Mutations in a minibinder directed at a Chloroflexota pyridoxamine 5'-phosphate oxidase domain protein

A site that sets a cluster of arginines beside aromatic and aliphatic side chains poses two problems at once: pairing charges and covering nonpolar surface. Here the site belongs to a pyridoxamine 5'-phosphate oxidase N-terminal domain-containing protein from unclassified Chloroflexota, and an 82-residue minibinder meets it with two helices. All structures and binding effects are computed predictions, not measurements.

Target sequence: MCGWLKSLTCVLATRNKFNHYLKRKAIMIEPIRTFLETPRVAYLSSIDLRGYPHTVPVWFAVDGDDLIFSTAKSRTRVKHVLVNSKGAVTIGGNMGDPEGYLIQGDFKIDEDPTKALRNKVITRYISGEALEQFLTRMAHEERLIIRLTPTKVIRVR

Starting binder sequence: QLSEETELQFDQLESLFMFYAYGYSQAAKRAKANAAGESSSPRASSSGGKASSAELEEMKRQMREYQRQMDELEAQLRRQRQ

Predicted complex (target, then binder):
Amino acid sequence: MCGWLKSLTCVLATRNKFNHYLKRKAIMIEPIRTFLETPRVAYLSSIDLRGYPHTVPVWFAVDGDDLIFSTAKSRTRVKHVLVNSKGAVTIGGNMGDPEGYLIQGDFKIDEDPTKALRNKVITRYISGEALEQFLTRMAHEERLIIRLTPTKVIRVR
Amino acid sequence: QLSEETELQFDQLESLFMFYAYGYSQAAKRAKANAAGESSSPRASSSGGKASSAELEEMKRQMREYQRQMDELEAQLRRQRQ
């Protein structure tokens, strides 16, 4: 086995190791990040205790490479996420909308003691007096963040 | 049981509140933009301003009503934790 064959194998192996080392967490939403800037309604699907989908309309924001959703701690979707972290959200694709995406991934529950994540979600959609009324209601609730770490993005429209 | 039904009713009310809150916020932005002269349609501007005010007031009434109903359900949930 000559040295030139070893050299080619070393280059390929080193490039593969370097790519693996530099292979950051895949950023699934990067190709659709501009689409996600529009404050569309997201349809969040969690898996209930019987294995059925539970799908509800929610507001969302992008936080780093994840999607976040503000929710009251008492909501059924929180119970589902704590038992089964698998889920999805569909954004866009309504009648007359030329784009829509299914985003699959893993849910986690985050604490939000400063309320910064909640406000990041809400202020995408409302401002002024509507925002003040929404925040007044939320002051009476314990709220959490549902965080979706995407594992797959599928264009559905 | 009762708390499950209460949670479903609360989800419905929250969705309605969100719907009107978003609508009000967007209508208020349009009214502000029209007042600043950013509209390209002056005729629609003058007519839409008056109709927008009535629509804004109705949206606010709906938001307040759903807020009140959610407050009642939240109070029920607090009593049930006693």

On the binder's first helix, Asp11 and Glu14 pair with target arginines, while Phe17, Met18, Ala21 and Tyr22 cover a patch formed by target Val58, Trp59, Tyr125, Ile126 and Phe134. The second helix runs past target Glu129, Gln133 and Arg137. Each mutant is made from, and compared with, the best binder so far, called the incumbent.

1. With S25L + R78W installed, the design is predicted to be an inferior binder. In the incumbent, Ser25 rests against target Ile126 and hydrogen bonds to the backbone of target Ser127, whereas Arg78 has no lasting partner. The mutant cannot be placed reliably on the target. Replacing a small hydroxyl side chain with leucine is a plausible cause, although the tryptophan may also contribute. The starting design is kept.

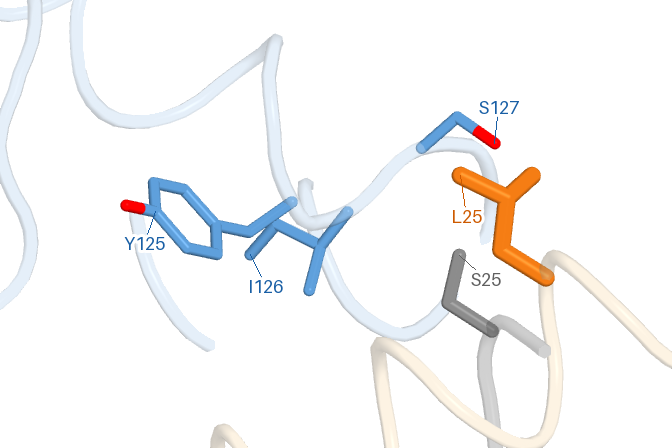
S25L near target Tyr125, Ile126 and Ser127, with the old side chain in gray, the new one in orange and target residues in blue. These views use one predicted model apiece and draw its polar contacts as dashes; the discussion ignores those that don't recur across predictions.

2. The F17Y variant is expected to bind about as strongly as the incumbent. Binder Phe17 lies against target Gln133 and Phe134, and tyrosine retains only the Phe134 contact. Binder Lys60 also loses its packing against target Glu129. The ring seems to preserve the main nonpolar contact, with no net return from the added hydroxyl, and the mutation is not adopted.

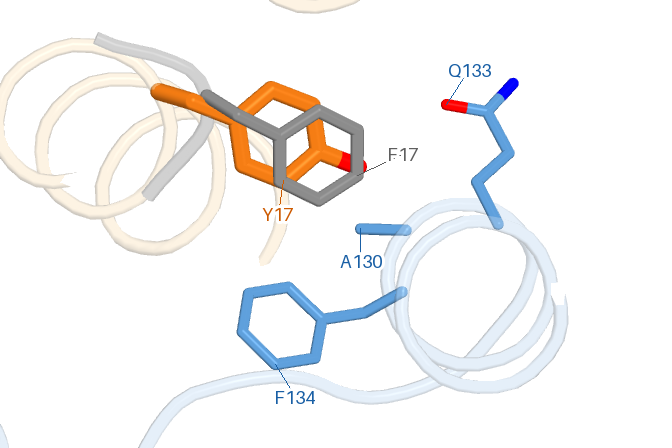
F17Y beside target Ala130, Gln133 and Phe134.

3. The computed affinity of M18I + Y24M shows a decline from the incumbent. Binder Met18 ordinarily touches target Val58, Trp59 and Phe134, and binder Tyr24 hydrogen bonds to target Glu129. No dependable binding geometry emerges for the mutant, which is discarded. Shorter, β-branched isoleucine may fail to reach across the patch, and methionine cannot replace the tyrosine hydroxyl, but the two effects are not separable.

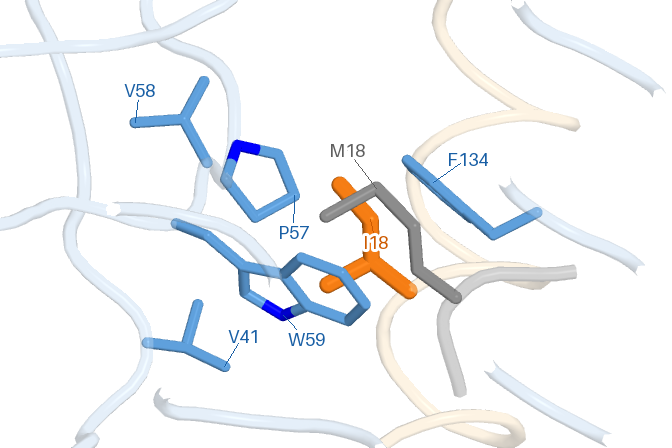
M18I with target Val41, Pro57, Val58, Trp59 and Phe134.

4. With D71N + E74S in place, predicted binding stays level. On the binder's second helix, Asp71 grazes target Arg137 and His140, and asparagine grazes only Arg137. Binder Glu74 sits near the like-charged target Glu141, whereas serine makes no steady contact. Binder Gln67 gains packing against target Gln133 and a hydrogen bond to its backbone. Neither these contacts nor relief of the apparent repulsion yields a net benefit, so both acids stay.

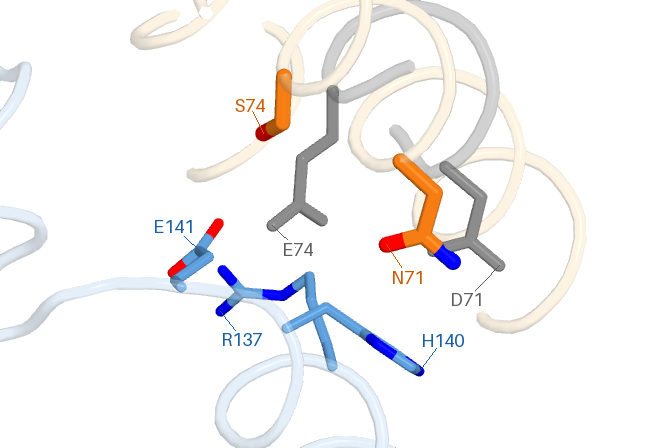
D71N + E74S near target Arg137, His140 and Glu141.

5. F17M is modelled as a probable wash. Methionine keeps the contact with target Phe134 and gives up that with Gln133, while binder Ala21 now reaches Phe134 as well. Phenylalanine, tyrosine and methionine thus perform alike in this background, suggesting that position 17 needs nonpolar bulk more than a particular ring. The incumbent is unchanged.

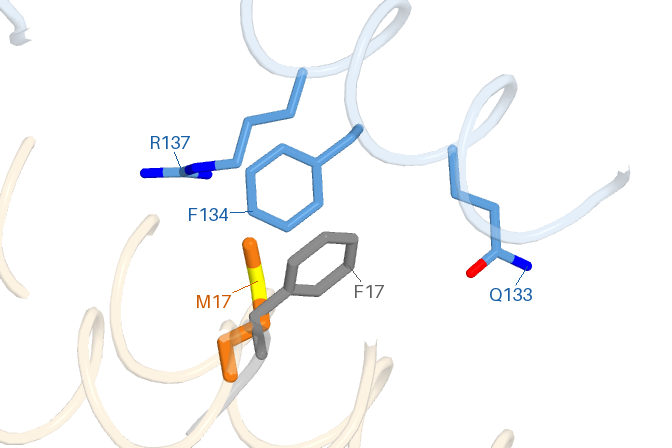
F17M beside target Gln133, Phe134 and Arg137.

6. Applied to this binder, F10L is predicted to be beneficial for binding. Phe10, on the first helix, lies against target Arg75, whereas leucine only brushes target Arg75 and Arg137. Meanwhile binder Glu74 gains a salt bridge to Arg75. The smaller side chain may leave the arginine free to meet the second helix, exchanging a ring contact for a charge pair. This mutant becomes the incumbent.

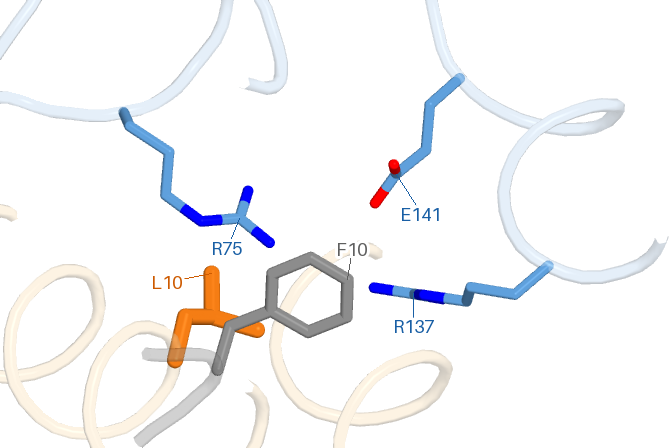
F10L with target Arg75, Arg137 and Glu141.

7. With L8P + L77G installed, the design is expected to prove an equivalent binder. Binder Leu8 and Leu77 skim target His54 and Ser74, respectively, and neither replacement holds a contact. Binder Asp11 gains a hydrogen bond to target His54 but loses its salt bridge to Arg75, and binder Glu14 loses its bridge to target Arg143. Proline and glycine usually destabilize helices, so the tolerance may reflect the marginal role of these positions in binding. Neither is retained.

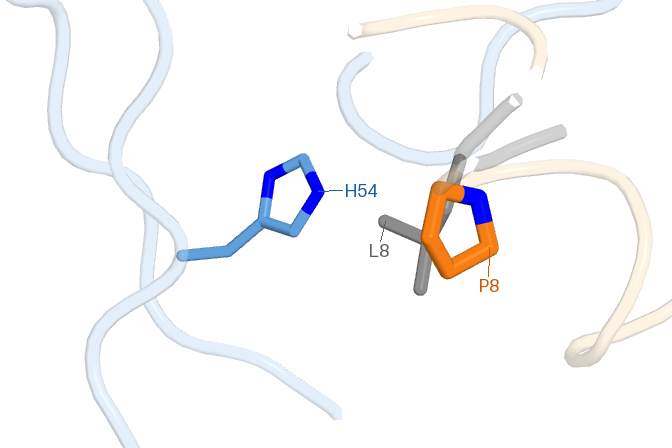
L8P next to target His54.

8. It seems from the prediction that the F17Y + D71T variant binds more strongly than the incumbent. The ring at binder position 17 stays on target Phe134 and exchanges Gln133 for Arg137 as its other partner. Binder Asp71, which by now forms a salt bridge with Arg137, gives way to a threonine that touches it only lightly. Releasing the arginine may let it settle against the ring. F17Y alone is neutral in the earlier background, however, and neither mutation can be credited separately. Both are carried forward.

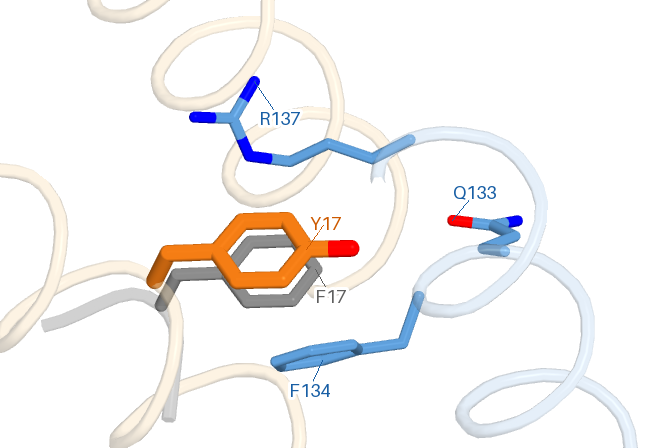
F17Y with target Gln133, Phe134 and Arg137.

9. The computed affinity of K29L shows no departure from the incumbent. Lysine and leucine alike make only glancing contact with target Ser127, so this first-helix position probably lies too near the rim for its chemistry to matter. Packing of binder Leu10 against target Arg75 and of binder Tyr24 against target Glu129 lapses without evident cost. Lys29 stays.

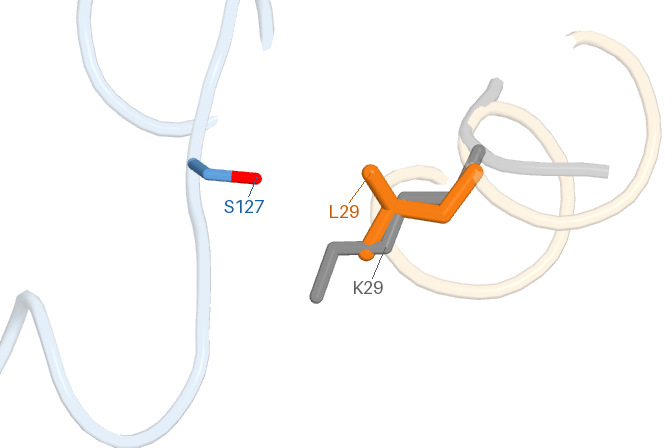
K29L next to target Ser127.

10. With Q67S in place, predicted binding rises. Binder Gln67 simply leans on target Arg137, whereas serine hydrogen bonds to it through both side chain and backbone. The shorter residue probably lets the guanidinium group approach the second helix. On the first helix, Glu4 gains a salt bridge to target Arg50, and Asp11 and Glu14 gain packing against target Val56 and Arg75, respectively. Q67S joins the incumbent.

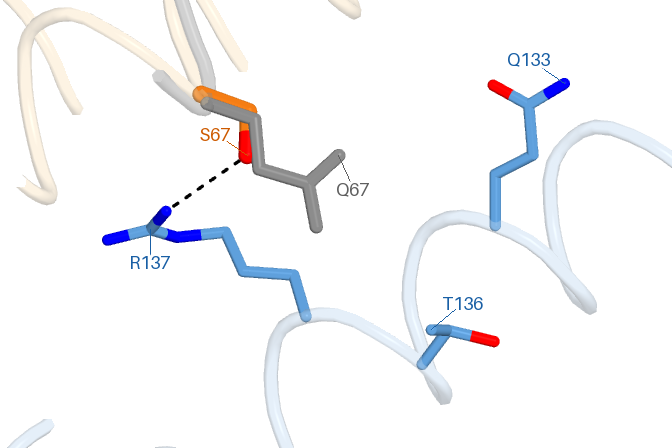
Q67S near target Gln133, Thr136 and Arg137.

11. E74K is modelled as a probable impairment, and a large one. Binder Glu74 now bridges target Arg75 and Arg137, despite lying near Glu141. Lysine pairs with Glu141 but puts positive charge beside Arg137. Binder Glu4 also loses target Arg50, and binder Asp11 shifts from target His54 and Val56 to Arg75. Serine is tolerated in mutant 4, before these Glu74 bridges form, so the penalty plausibly combines their loss with new repulsion. Glu74 is kept.

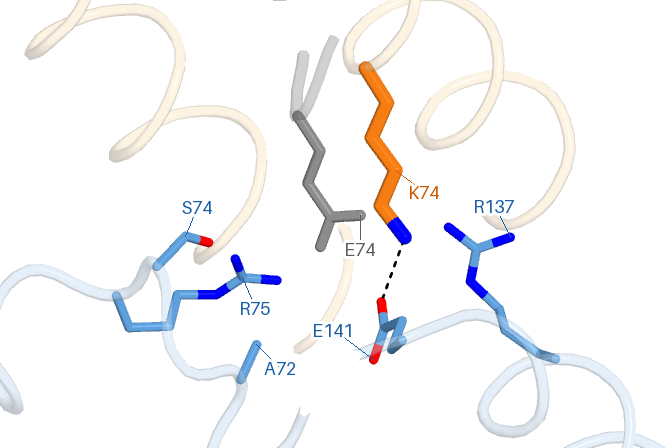
E74K among target Ala72, Ser74, Arg75, Arg137 and Glu141.

12. Applied to the incumbent, E4D is predicted to be neutral for binding. Near the binder's N terminus, Glu4 forms a salt bridge with target Arg50, and the shorter aspartate pairs with target Lys79 instead. One charge pair apparently substitutes for the other, and the incumbent stands.

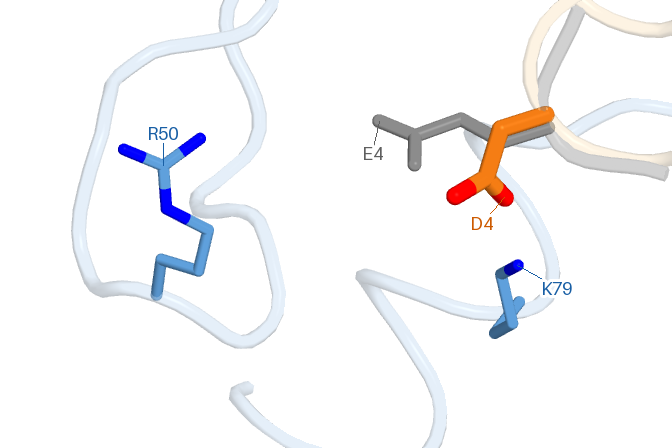
E4D with target Arg50 and Lys79.

13. With Q12R + Y24L installed, the design is predicted to be a superior binder. Binder position 12 has no persistent target contact before or after. Leu24 retains the tyrosine's packing against target Ala130 but gives up both the hydrogen bond and the packing with Glu129. Binder Lys60 now lies against Glu129, and binder Tyr17 gains a hydrogen bond to the backbone of target Gln133. Leucine may allow these groups to seat better, although an indirect effect of Arg12 cannot be excluded. Both mutations are adopted.

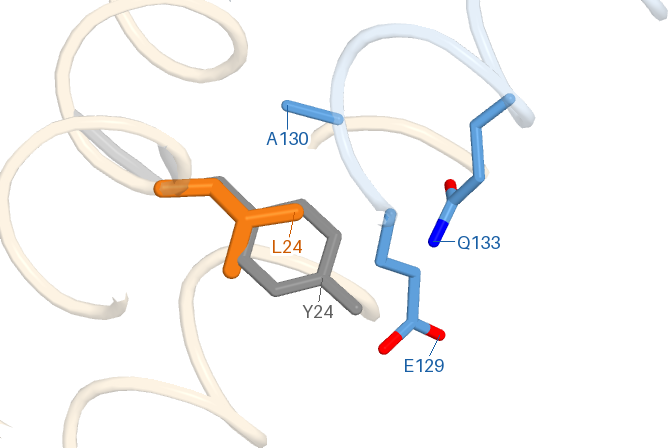
Y24L beside target Glu129, Ala130 and Gln133.

14. The M18E + A21K variant is expected to bind far less strongly than the incumbent. Binder Met18 covers target Val58, Trp59 and Phe134, and binder Ala21 fits against target Ile126 and Phe134. The mutant has no trustworthy bound arrangement, so its contacts are unknown. Burying charges on this nonpolar patch would probably carry a heavy desolvation cost, and lysine may also be too large for the alanine's space. Either mutation could dominate, and the pair is rejected.

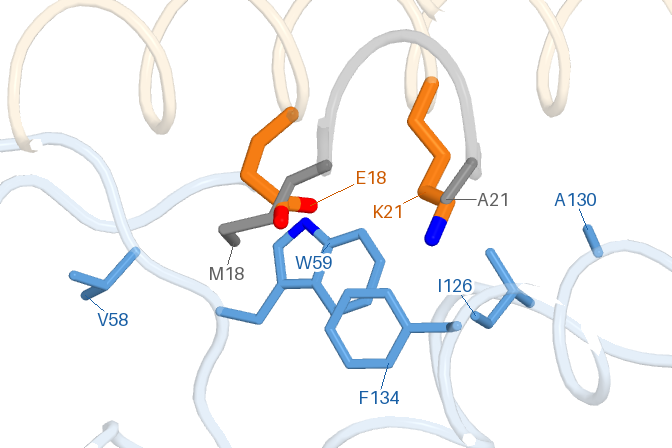
M18E + A21K with target Val58, Trp59, Ile126, Ala130 and Phe134.

15. The computed affinity of Y22I + G23K matches that of the incumbent. Binder Tyr22 rests on target Tyr125, while isoleucine rests on target Trp59 instead. Position 23 holds no target contact as either glycine or lysine. The two nonpolar contacts appear to be of similar worth, and the incumbent is retained.

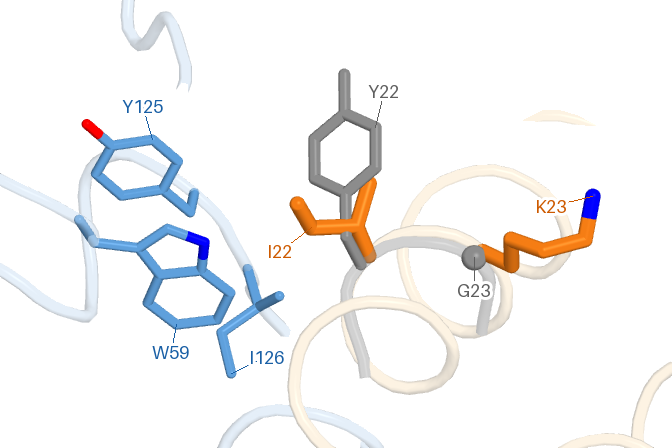
Y22I + G23K near target Trp59, Tyr125 and Ile126.

16. With S15H in place, predicted binding falls. Binder Ser15 scarcely reaches target Pro57, whereas histidine presses against it and hydrogen bonds to its backbone. Binder Asp11, however, leaves target His54 and Val56 for packing and a salt bridge with Arg75. Binder Glu14 loses its packing against Arg75, and binder Glu7 gains contact with target Ser74. The larger side chain may win its local contacts by displacing the first helix from a better position. Ser15 stays.

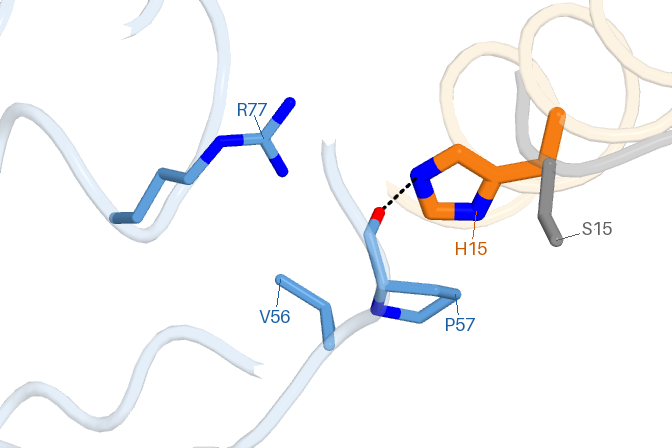
S15H beside target Val56, Pro57 and Arg77.

The best design overall is mutant 13, which carries F10L + Q12R + F17Y + Y24L + Q67S + D71T. It is predicted to bind far better than the starting design, and its interface is modelled with confidence.

Final binder sequence: QLSEETELQLDRLESLYMFYAYGLSQAAKRAKANAAGESSSPRASSSGGKASSAELEEMKRQMREYSRQMTELEAQLRRQRQ

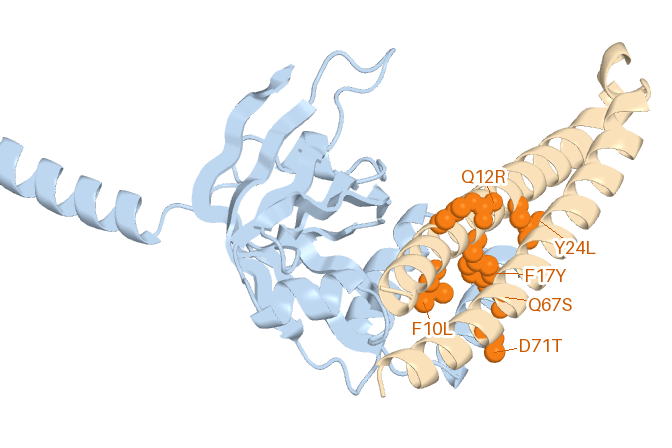
The whole final complex, with the target in pale blue, the binder in pale orange and side chains that differ from the start as orange spheres.

Over the target's nonpolar patch, the predictions favor uncharged binder side chains: flexible Met18 across target Val58, Trp59 and Phe134, small Ala21 against Ile126 and Phe134, and Ser25 bonded to the Ser127 backbone. Support for these three comes from their contacts and from paired mutations only. Binder positions 17 and 22 accept more than one largely nonpolar residue. The favored combination has Tyr17 on target Phe134, hydrogen bonded to the Gln133 backbone, and Leu24 on target Ala130.

Around the target's arginines, the predictions favor acids with compact neighbors. Binder Asp11, Glu14 and Glu74 between them pair with target Arg75, Arg77 and Arg137. Leucine is preferred to phenylalanine at binder position 10 and serine to glutamine at 67, with Ser67 and Thr71 both hydrogen bonding to target Arg137. The changes to avoid, on these predictions, are positive charge at binder position 74, charges at 18 and 21 together, and added bulk at 15 and possibly 25.